Recognition of an acidic Candida glabrata protein surface by a helical minibinder

A surface that mixes carboxylates with exposed hydrophobic groups poses a problem of balance: a partner must cover the nonpolar atoms while compensating any charged group it strips of water. The target here, a protein encoded on chromosome K of Candida glabrata strain CBS138, presents such a surface to a 90-residue minibinder.

Target sequence: MSDTNENNASETPDVKPDLQGQGDAPKSETHINLKVSDGSSEIFFKIKKTTPLRRLMEAFAKRQGKEMDSLRFLYDGLRIQADQTPEDLDMEDNDLIEAHREQIGGAY

Starting binder: SRREAERVVREVRKQTRNPKLINLIFQILVTFFENRRRYRYLARSRLYRRYRGRIEMYRYREYRNRGMLYRIFKRHGLDARRILDKYLNQ

Modelled complex:
Amino acid sequence: MSDTNENNASETPDVKPDLQGQGDAPKSETHINLKVSDGSSEIFFKIKKTTPLRRLMEAFAKRQGKEMDSLRFLYDGLRIQADQTPEDLDMEDNDLIEAHREQIGGAY
Amino acid sequence: SRREAERVVREVRKQTRNPKLINLIFQILVTFFENRRRYRYLARSRLYRRYRGRIEMYRYREYRNRGMLYRIFKRHGLDARRILDKYLNQ
Repeated sequence: MSDTNENNASETPDVKPDLQGQGDAPKSETHINLKVSDGSSEIFFKIKKTTPLRRLMEAFAKRQGKEMDSLRFLYDGLRIQADQTPEDLDMEDNDLIEAHREQIGGAY
Repeated sequence: SRREAERVVREVRKQTRNPKLINLIFQILVTFFENRRRYRYLARSRLYRRYRGRIEMYRYREYRNRGMLYRIFKRHGLDARRILDKYLNQ
């Protein structure tokens, strides 16, 4: 039994106040693990299901050194609005959010 | 696909007056019908082998959007058989 727990040693960064979480974290009824990827980096977040995704979007943008309004976030092709929550969108644990550069119409 | 989503939302409005829920359902429906249109267009074209990865991606997104709608309908007590089965299974 204890030998199998060593395969989960990557649980080391499991600090709850930190928005960065691991995709292997145990499921929780109040919290959800989400992966955010821009194609070159992946960051895991653990947030309350009732927390506006603005928090996650801002945290990801900050870590990438980008302005939040320069990015758009997609969940299965759906553009996430900052006031939406994981509960609103009925997200499942370990779901993926894609971050893309915001496309400015007519700005060539 | 917006027109299709509007048709479905008209039926949703008969079952709920919650504007946030209606807007969310509309948003997902637009995405669902767009993903369906894109994968069907590419799958019928002579370019389907070149774009197989994109076809699978759009097909997967459509599948996920559909599941999301059914779960949201169940959670909010909306009639998925009357609305989703009728409009999304074509």

The site includes a target loop, Tyr75-Asp76-Gly77-Leu78, along with Leu89 and the acidic Asp88, Asp90, Glu92 and Glu98. The binder meets it with helices 2 and 3. All structures and outcomes described here are computed from models of the interface, not measured. Each round mutates the baseline, the best design up to that point.

Round 1. With R64Q, in helix 3, predicted binding is improved. Binder Arg64 hydrogen-bonds to target Tyr75 and forms salt bridges with Asp76, Glu92 and Asp95, whereas the shorter, neutral glutamine rests against Asp76 and Gly77. The binder shifts, bringing its Leu24 onto target Leu89 and its Asn65 into a hydrogen bond with the Gly77 backbone. The new fit apparently outweighs the lost ion pairs, and R64Q enters the baseline.

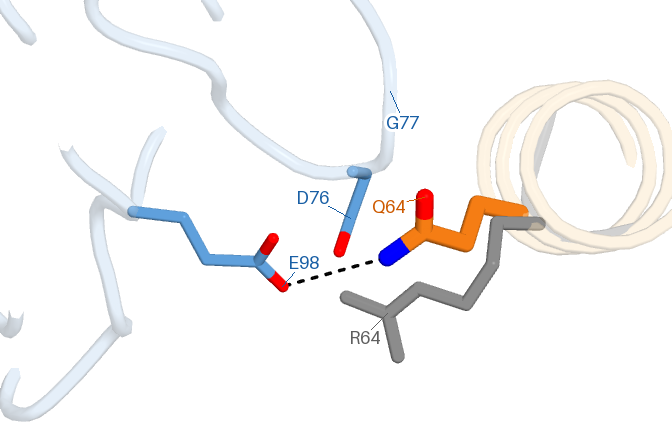
R64Q near target Asp76, Gly77 and Glu98, with the old binder overlaid on the new pose, the old side chain gray, the new one orange and target residues blue. In every panel, a dashed line is a polar contact in that particular model; the text counts only contacts that most of the models share.

Round 2. R2N/Q64R is predicted to be deleterious. Binder position 2, in helix 1, has no lasting target contact with either side chain. The restored Arg64 recovers its salt bridges, but the pose moves again and the binder's new Leu24 and Asn65 contacts disappear. This mirrors round 1 and points to the arginine, so Gln64 stays.

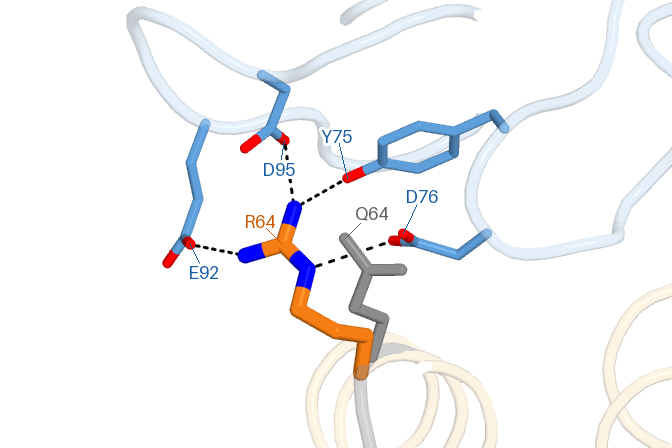
Q64R near target Tyr75, Asp76, Glu92 and Asp95, with the old binder overlaid on the new pose.

Round 3. R71Y is predicted to destabilize the complex severely. In the baseline, Arg71 of binder helix 3 pairs with target Asp76, an ionic interaction that a neutral phenol cannot reproduce. The variant has no reliable modelled placement, so the lost charge is a plausible cause only.

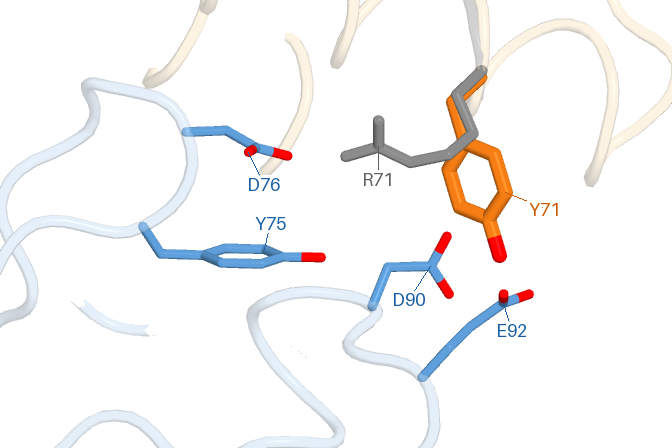
R71Y overlaid on the baseline pose, near target Tyr75, Asp76, Asp90 and Glu92.

Round 4. With R61K/R71Y, predicted affinity decreases sharply. Binder Arg61, in helix 3, lies against target Leu74 and hydrogen-bonds to Tyr108, close to the like charge of target Arg72. Lysine keeps that charge with fewer hydrogen-bond donors, but its contacts are uncertain because no clear binding mode emerges. R71Y is damaging alone, so little can be concluded about R61K.

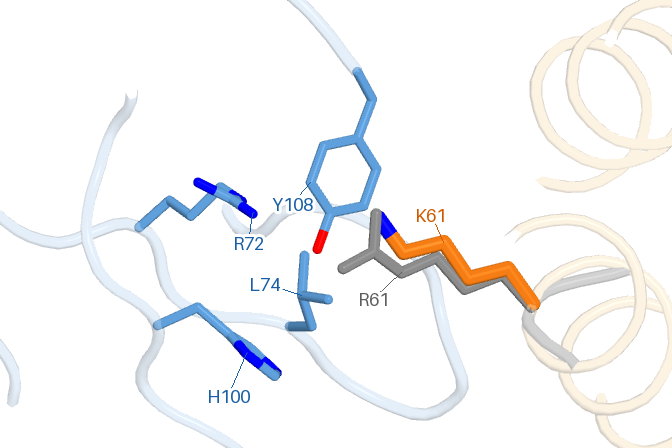
R61K overlaid on the baseline pose, near target Arg72, Leu74, His100 and Tyr108.

Round 5. A43S/M68K is predicted to be beneficial. Binder Met68, in helix 3, simply packs against target Tyr75 and Asp76. Lysine preserves that packing, extends it to Asp90, and adds hydrogen bonds to Tyr75 and the backbone of Leu89 and Asp90. An aliphatic stem with a donor at its tip seems well suited to this spot. Binder residue 43, in helix 2, stays out of steady contact, making Lys68 the likelier contributor, though it is not tested alone. Both mutations are carried forward.

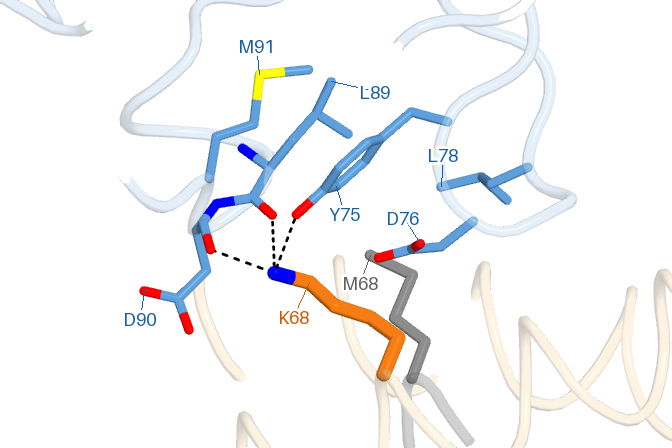
M68K among target Tyr75, Asp76, Leu89 and Asp90.

Round 6. L24I, in helix 2, greatly reduces predicted binding. Binder Leu24 sits against target Leu89 and Asp90, and with its isomer the binder cannot be placed with confidence. Isoleucine branches nearer the backbone, which suggests that shape matters here beyond hydrophobicity.

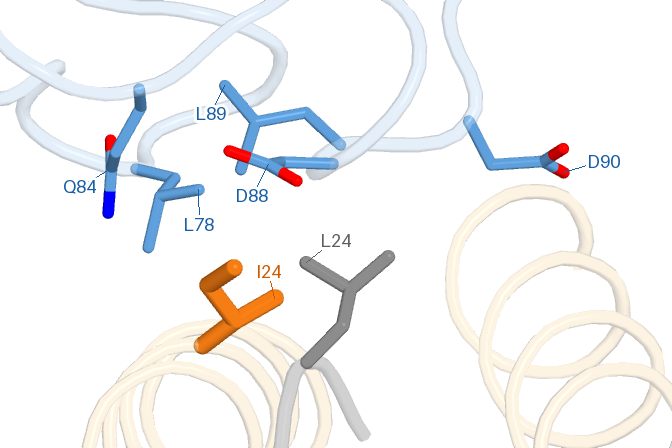
L24I beside target Leu78, Gln84, Asp88, Leu89 and Asp90.

Round 7. R71L is predicted to be strongly deleterious. Leucine suits a helix but cannot replace the salt bridge from binder Arg71 to target Asp76, and the arrangement of the complex becomes uncertain. An aromatic and an aliphatic replacement now fare alike, consistent with a need for positive charge at this position.

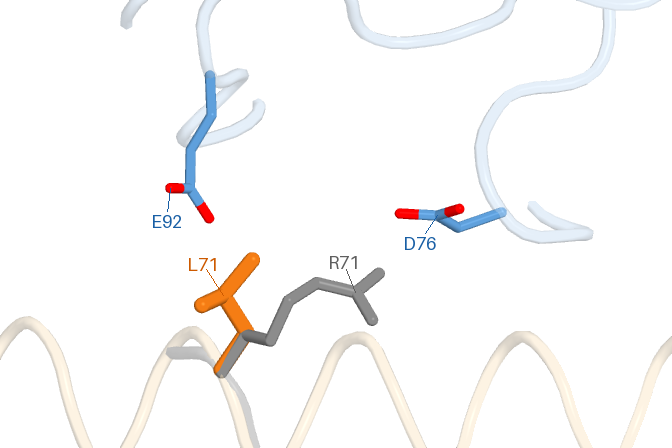
R71L overlaid on the baseline pose, near target Asp76 and Glu92.

Round 8. For R61Y/Q64R, predicted affinity decreases steeply. Binder Tyr61 removes the like-charge approach to target Arg72 and hydrogen-bonds to Glu98, while binder Arg64 pairs with Asp76 and Asp95. In exchange, position 61 leaves target Leu74, and the hydrogen bonds that Gln64 now makes to Gly77 and Glu98 are lost. Binder Asn65, Lys68 and Arg71 each give up a contact with target Asp76, with Arg71 turning to Glu92. Arg64 may be competing with its neighbours for Asp76, although the two mutations cannot be separated.

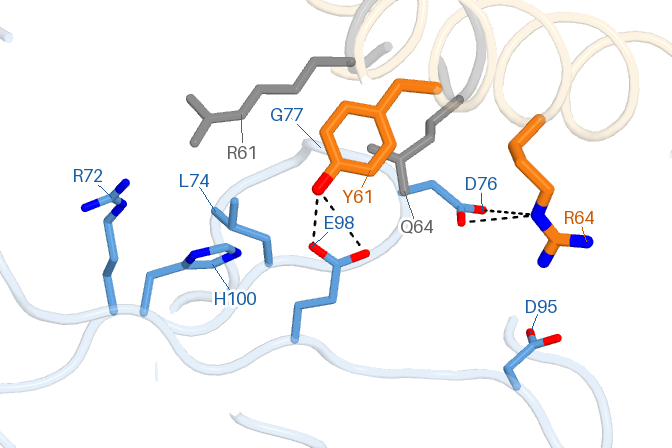
R61Y/Q64R with target Arg72, Leu74, Asp76, Gly77, Asp95 and Glu98.

Round 9. K20R/K68Y is predicted to destabilize the complex greatly. Binder Lys20, in helix 2, forms a salt bridge with target Asp88 that arginine could in principle keep. Tyrosine at binder position 68 is the more drastic change, putting a rigid ring where a flexible amine reaches the target backbone. That makes it the stronger suspect, but there is no dependable pose to confirm this.

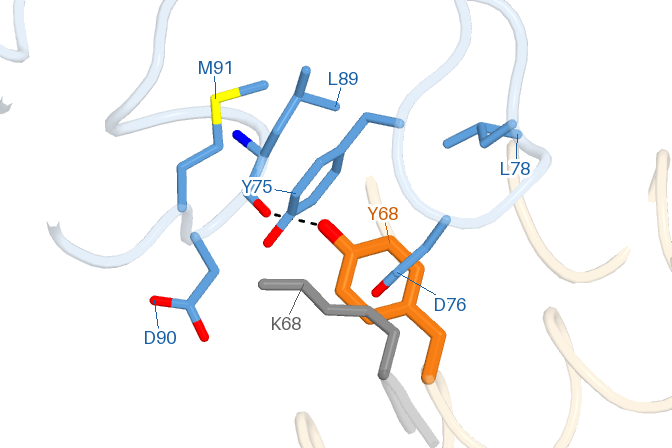
K68Y among target Tyr75, Asp76, Leu89 and Asp90.

Round 10. With Q64Y/I72N, predicted binding is much reduced. Binder Gln64 fits against the target loop and hydrogen-bonds to the Gly77 backbone and Glu98, while binder Ile72 only grazes Asp90. Tyrosine may crowd the loop, or asparagine may weaken helix 3. The modelled complex is too uncertain to decide.

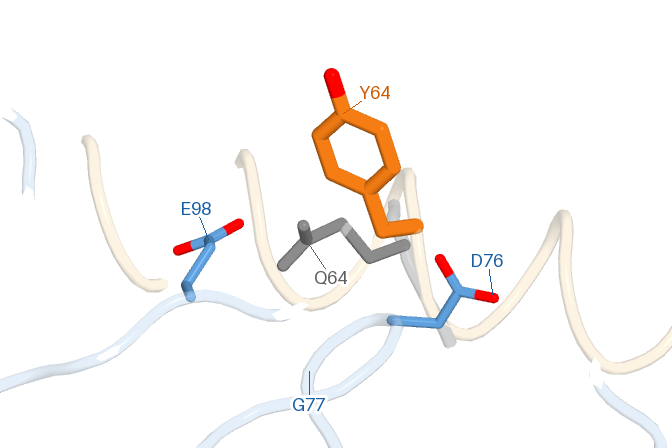
Q64Y overlaid on the baseline pose, near target Asp76, Gly77 and Glu98.

Round 11. I28F/R81E is predicted to stabilize the complex. Binder Ile28, in helix 2, scarcely reaches target Leu78, whereas phenylalanine spreads across Tyr75, Asp76 and Leu78. The broader coverage probably more than repays the loss of the hydrogen bond from binder Gln64 to Gly77. Binder residue 81, in helix 4, makes no persistent target contact before or after, though an indirect effect is possible. Both mutations join the baseline.

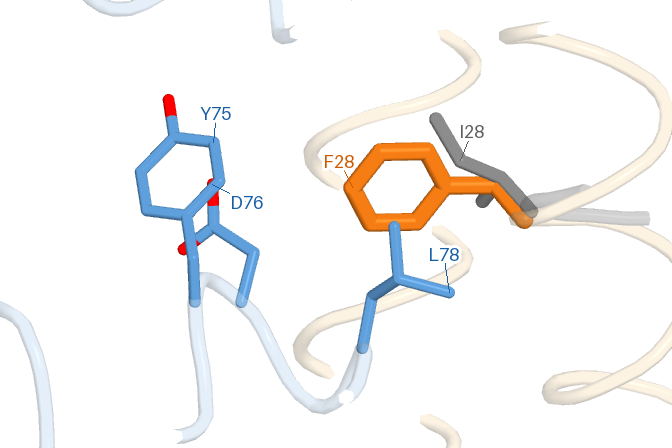
I28F beside target Tyr75, Asp76 and Leu78.

Round 12. R54E/K68M brings a large decrease in predicted affinity. Binder Met68 still touches target Tyr75 and Asp76 but lacks lysine's hydrogen bonds to Tyr75 and the Asp90 backbone. The main-chain hydrogen bond between binder Asn65 and target Asp76 also goes. Earlier in helix 3, Glu54 loses arginine's contact with target Tyr108 and adds negative charge opposite an acidic protein. Either change could contribute.

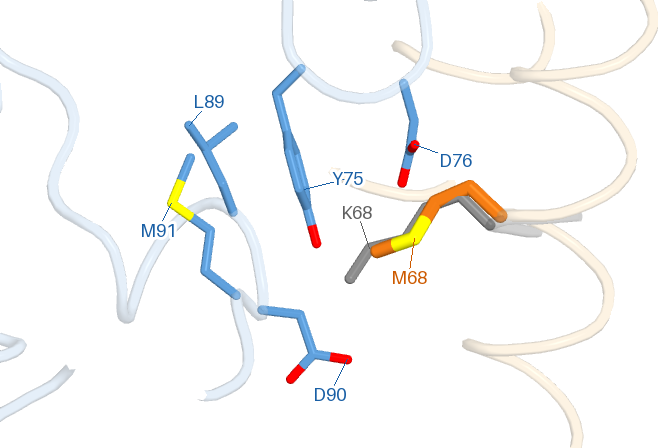
M68 in the K68M variant, among target Tyr75, Asp76, Leu89, Asp90 and Met91.

Round 13. R54I/K68V is predicted to be highly deleterious. The binder loses the long cationic side chains that reach target Tyr108 from position 54 and Tyr75, Asp76 and Asp90 from position 68. Their short, β-branched replacements offer no side-chain hydrogen bonds and are less favorable in a helix. These are possible reasons only, as no trustworthy geometry results.

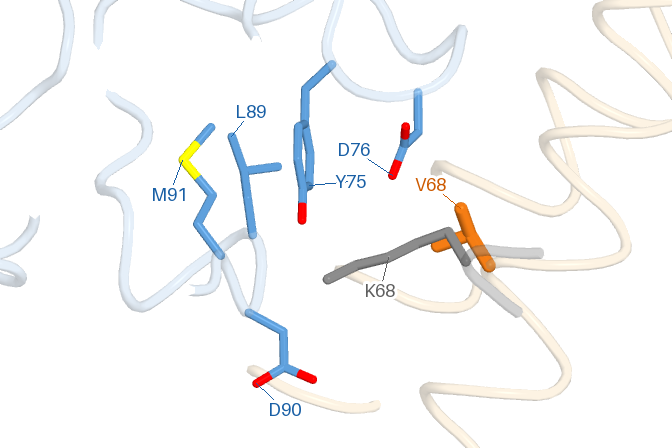
K68V among target Tyr75, Asp76, Leu89, Asp90 and Met91.

Round 14. With L24E/R61Y, predicted binding is severely reduced. Glutamate puts a carboxylate where binder Leu24 meets target Leu89 and Asp90, which may incur both desolvation and repulsion. Tyrosine replaces the binder arginine lying on target Leu74 and Gly77. The variant's position on the target is poorly defined, and the share of each mutation is unknown.

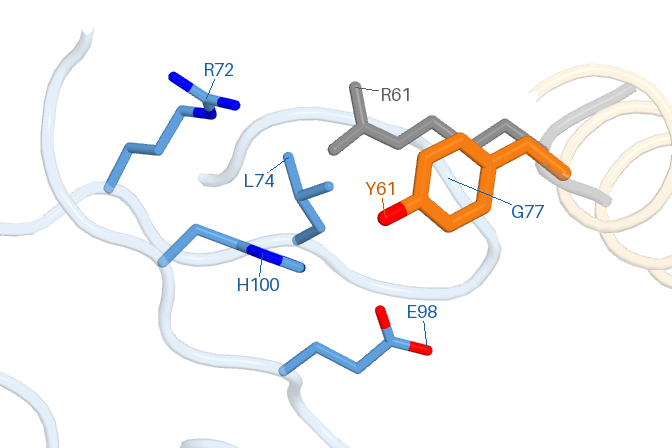
R61Y overlaid on the baseline pose, near target Arg72, Leu74, Gly77, Glu98 and His100.

Round 15. F28W/Y58I decreases predicted affinity. Binder Trp28 covers the same target residues as phenylalanine, Tyr75, Asp76 and Leu78, and binder Gln64 regains its bond to the Gly77 backbone. In helix 3, however, Ile58 loses tyrosine's packing against target Tyr108. That loss may explain the result, though tryptophan's extra bulk could also carry a cost.

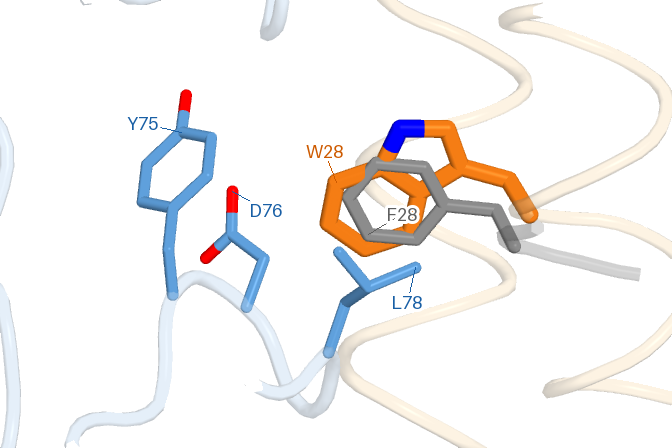
F28W beside target Tyr75, Asp76 and Leu78.

Round 16. R75K is predicted to be neutral. Binder Arg75, in helix 3, lies against target Asp90 and Glu92 and forms a salt bridge with Asp90. Lysine gives up the packing on Glu92 but pairs with both carboxylates. Either cation appears to serve, and the baseline keeps arginine.

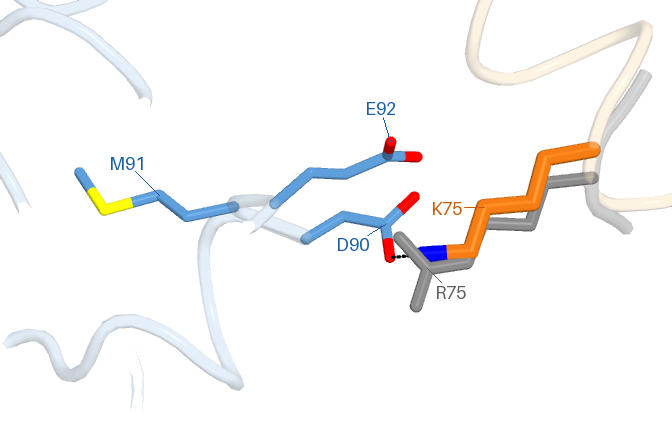
R75K beside target Asp90, Met91 and Glu92.

The best design is that of round 11, which carries I28F/A43S/R64Q/M68K/R81E. Its predicted binding is greatly improved over the start, and its interface is modelled with confidence.

Final binder: SRREAERVVREVRKQTRNPKLINLIFQFLVTFFENRRRYRYLSRSRLYRRYRGRIEMYRYREYQNRGKLYRIFKRHGLDAERILDKYLNQ

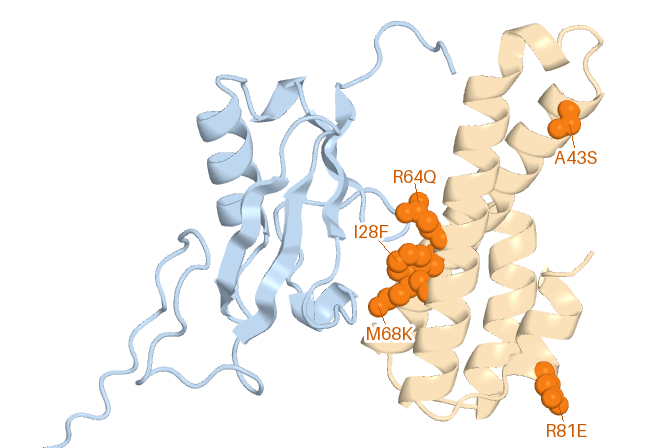
The whole final complex, with the target pale blue, the binder pale orange and side chains that differ from the start as orange spheres.

The predictions favor a binder that meets this target with nonpolar packing from one helix and well-placed polar groups from another. On helix 2, they favor leucine at position 24 against target Leu89 and Asp90, and phenylalanine at 28 across Tyr75, Asp76 and Leu78. Binder Gln27 and Thr31 add packing on Leu78 and hydrogen bonds to target Gln84 and Gly77, respectively.

On helix 3, the preferred set is a neutral glutamine at 64 beside the target loop, a lysine at 68 reaching Tyr75 and the Asp90 backbone, an arginine at 71 for Asp76, and either cation at 75 for Asp90. Binder Asn65 and His76 hydrogen-bond to target Asp76 and Asp90, respectively. Binder Arg54 and Tyr58 on target Tyr108, and Arg61 on Leu74, seem worth keeping, although none is mutated alone.

The predictions disfavor isoleucine at binder position 24, uncharged replacements at 71 and arginine at 64. Less certainly, since they come with other mutations, they also disfavor glutamate at 24, tyrosine at 64 and nonpolar or aromatic residues at 68. Even on this acidic surface, the placement of a positive charge appears to matter more than how many salt bridges it can form.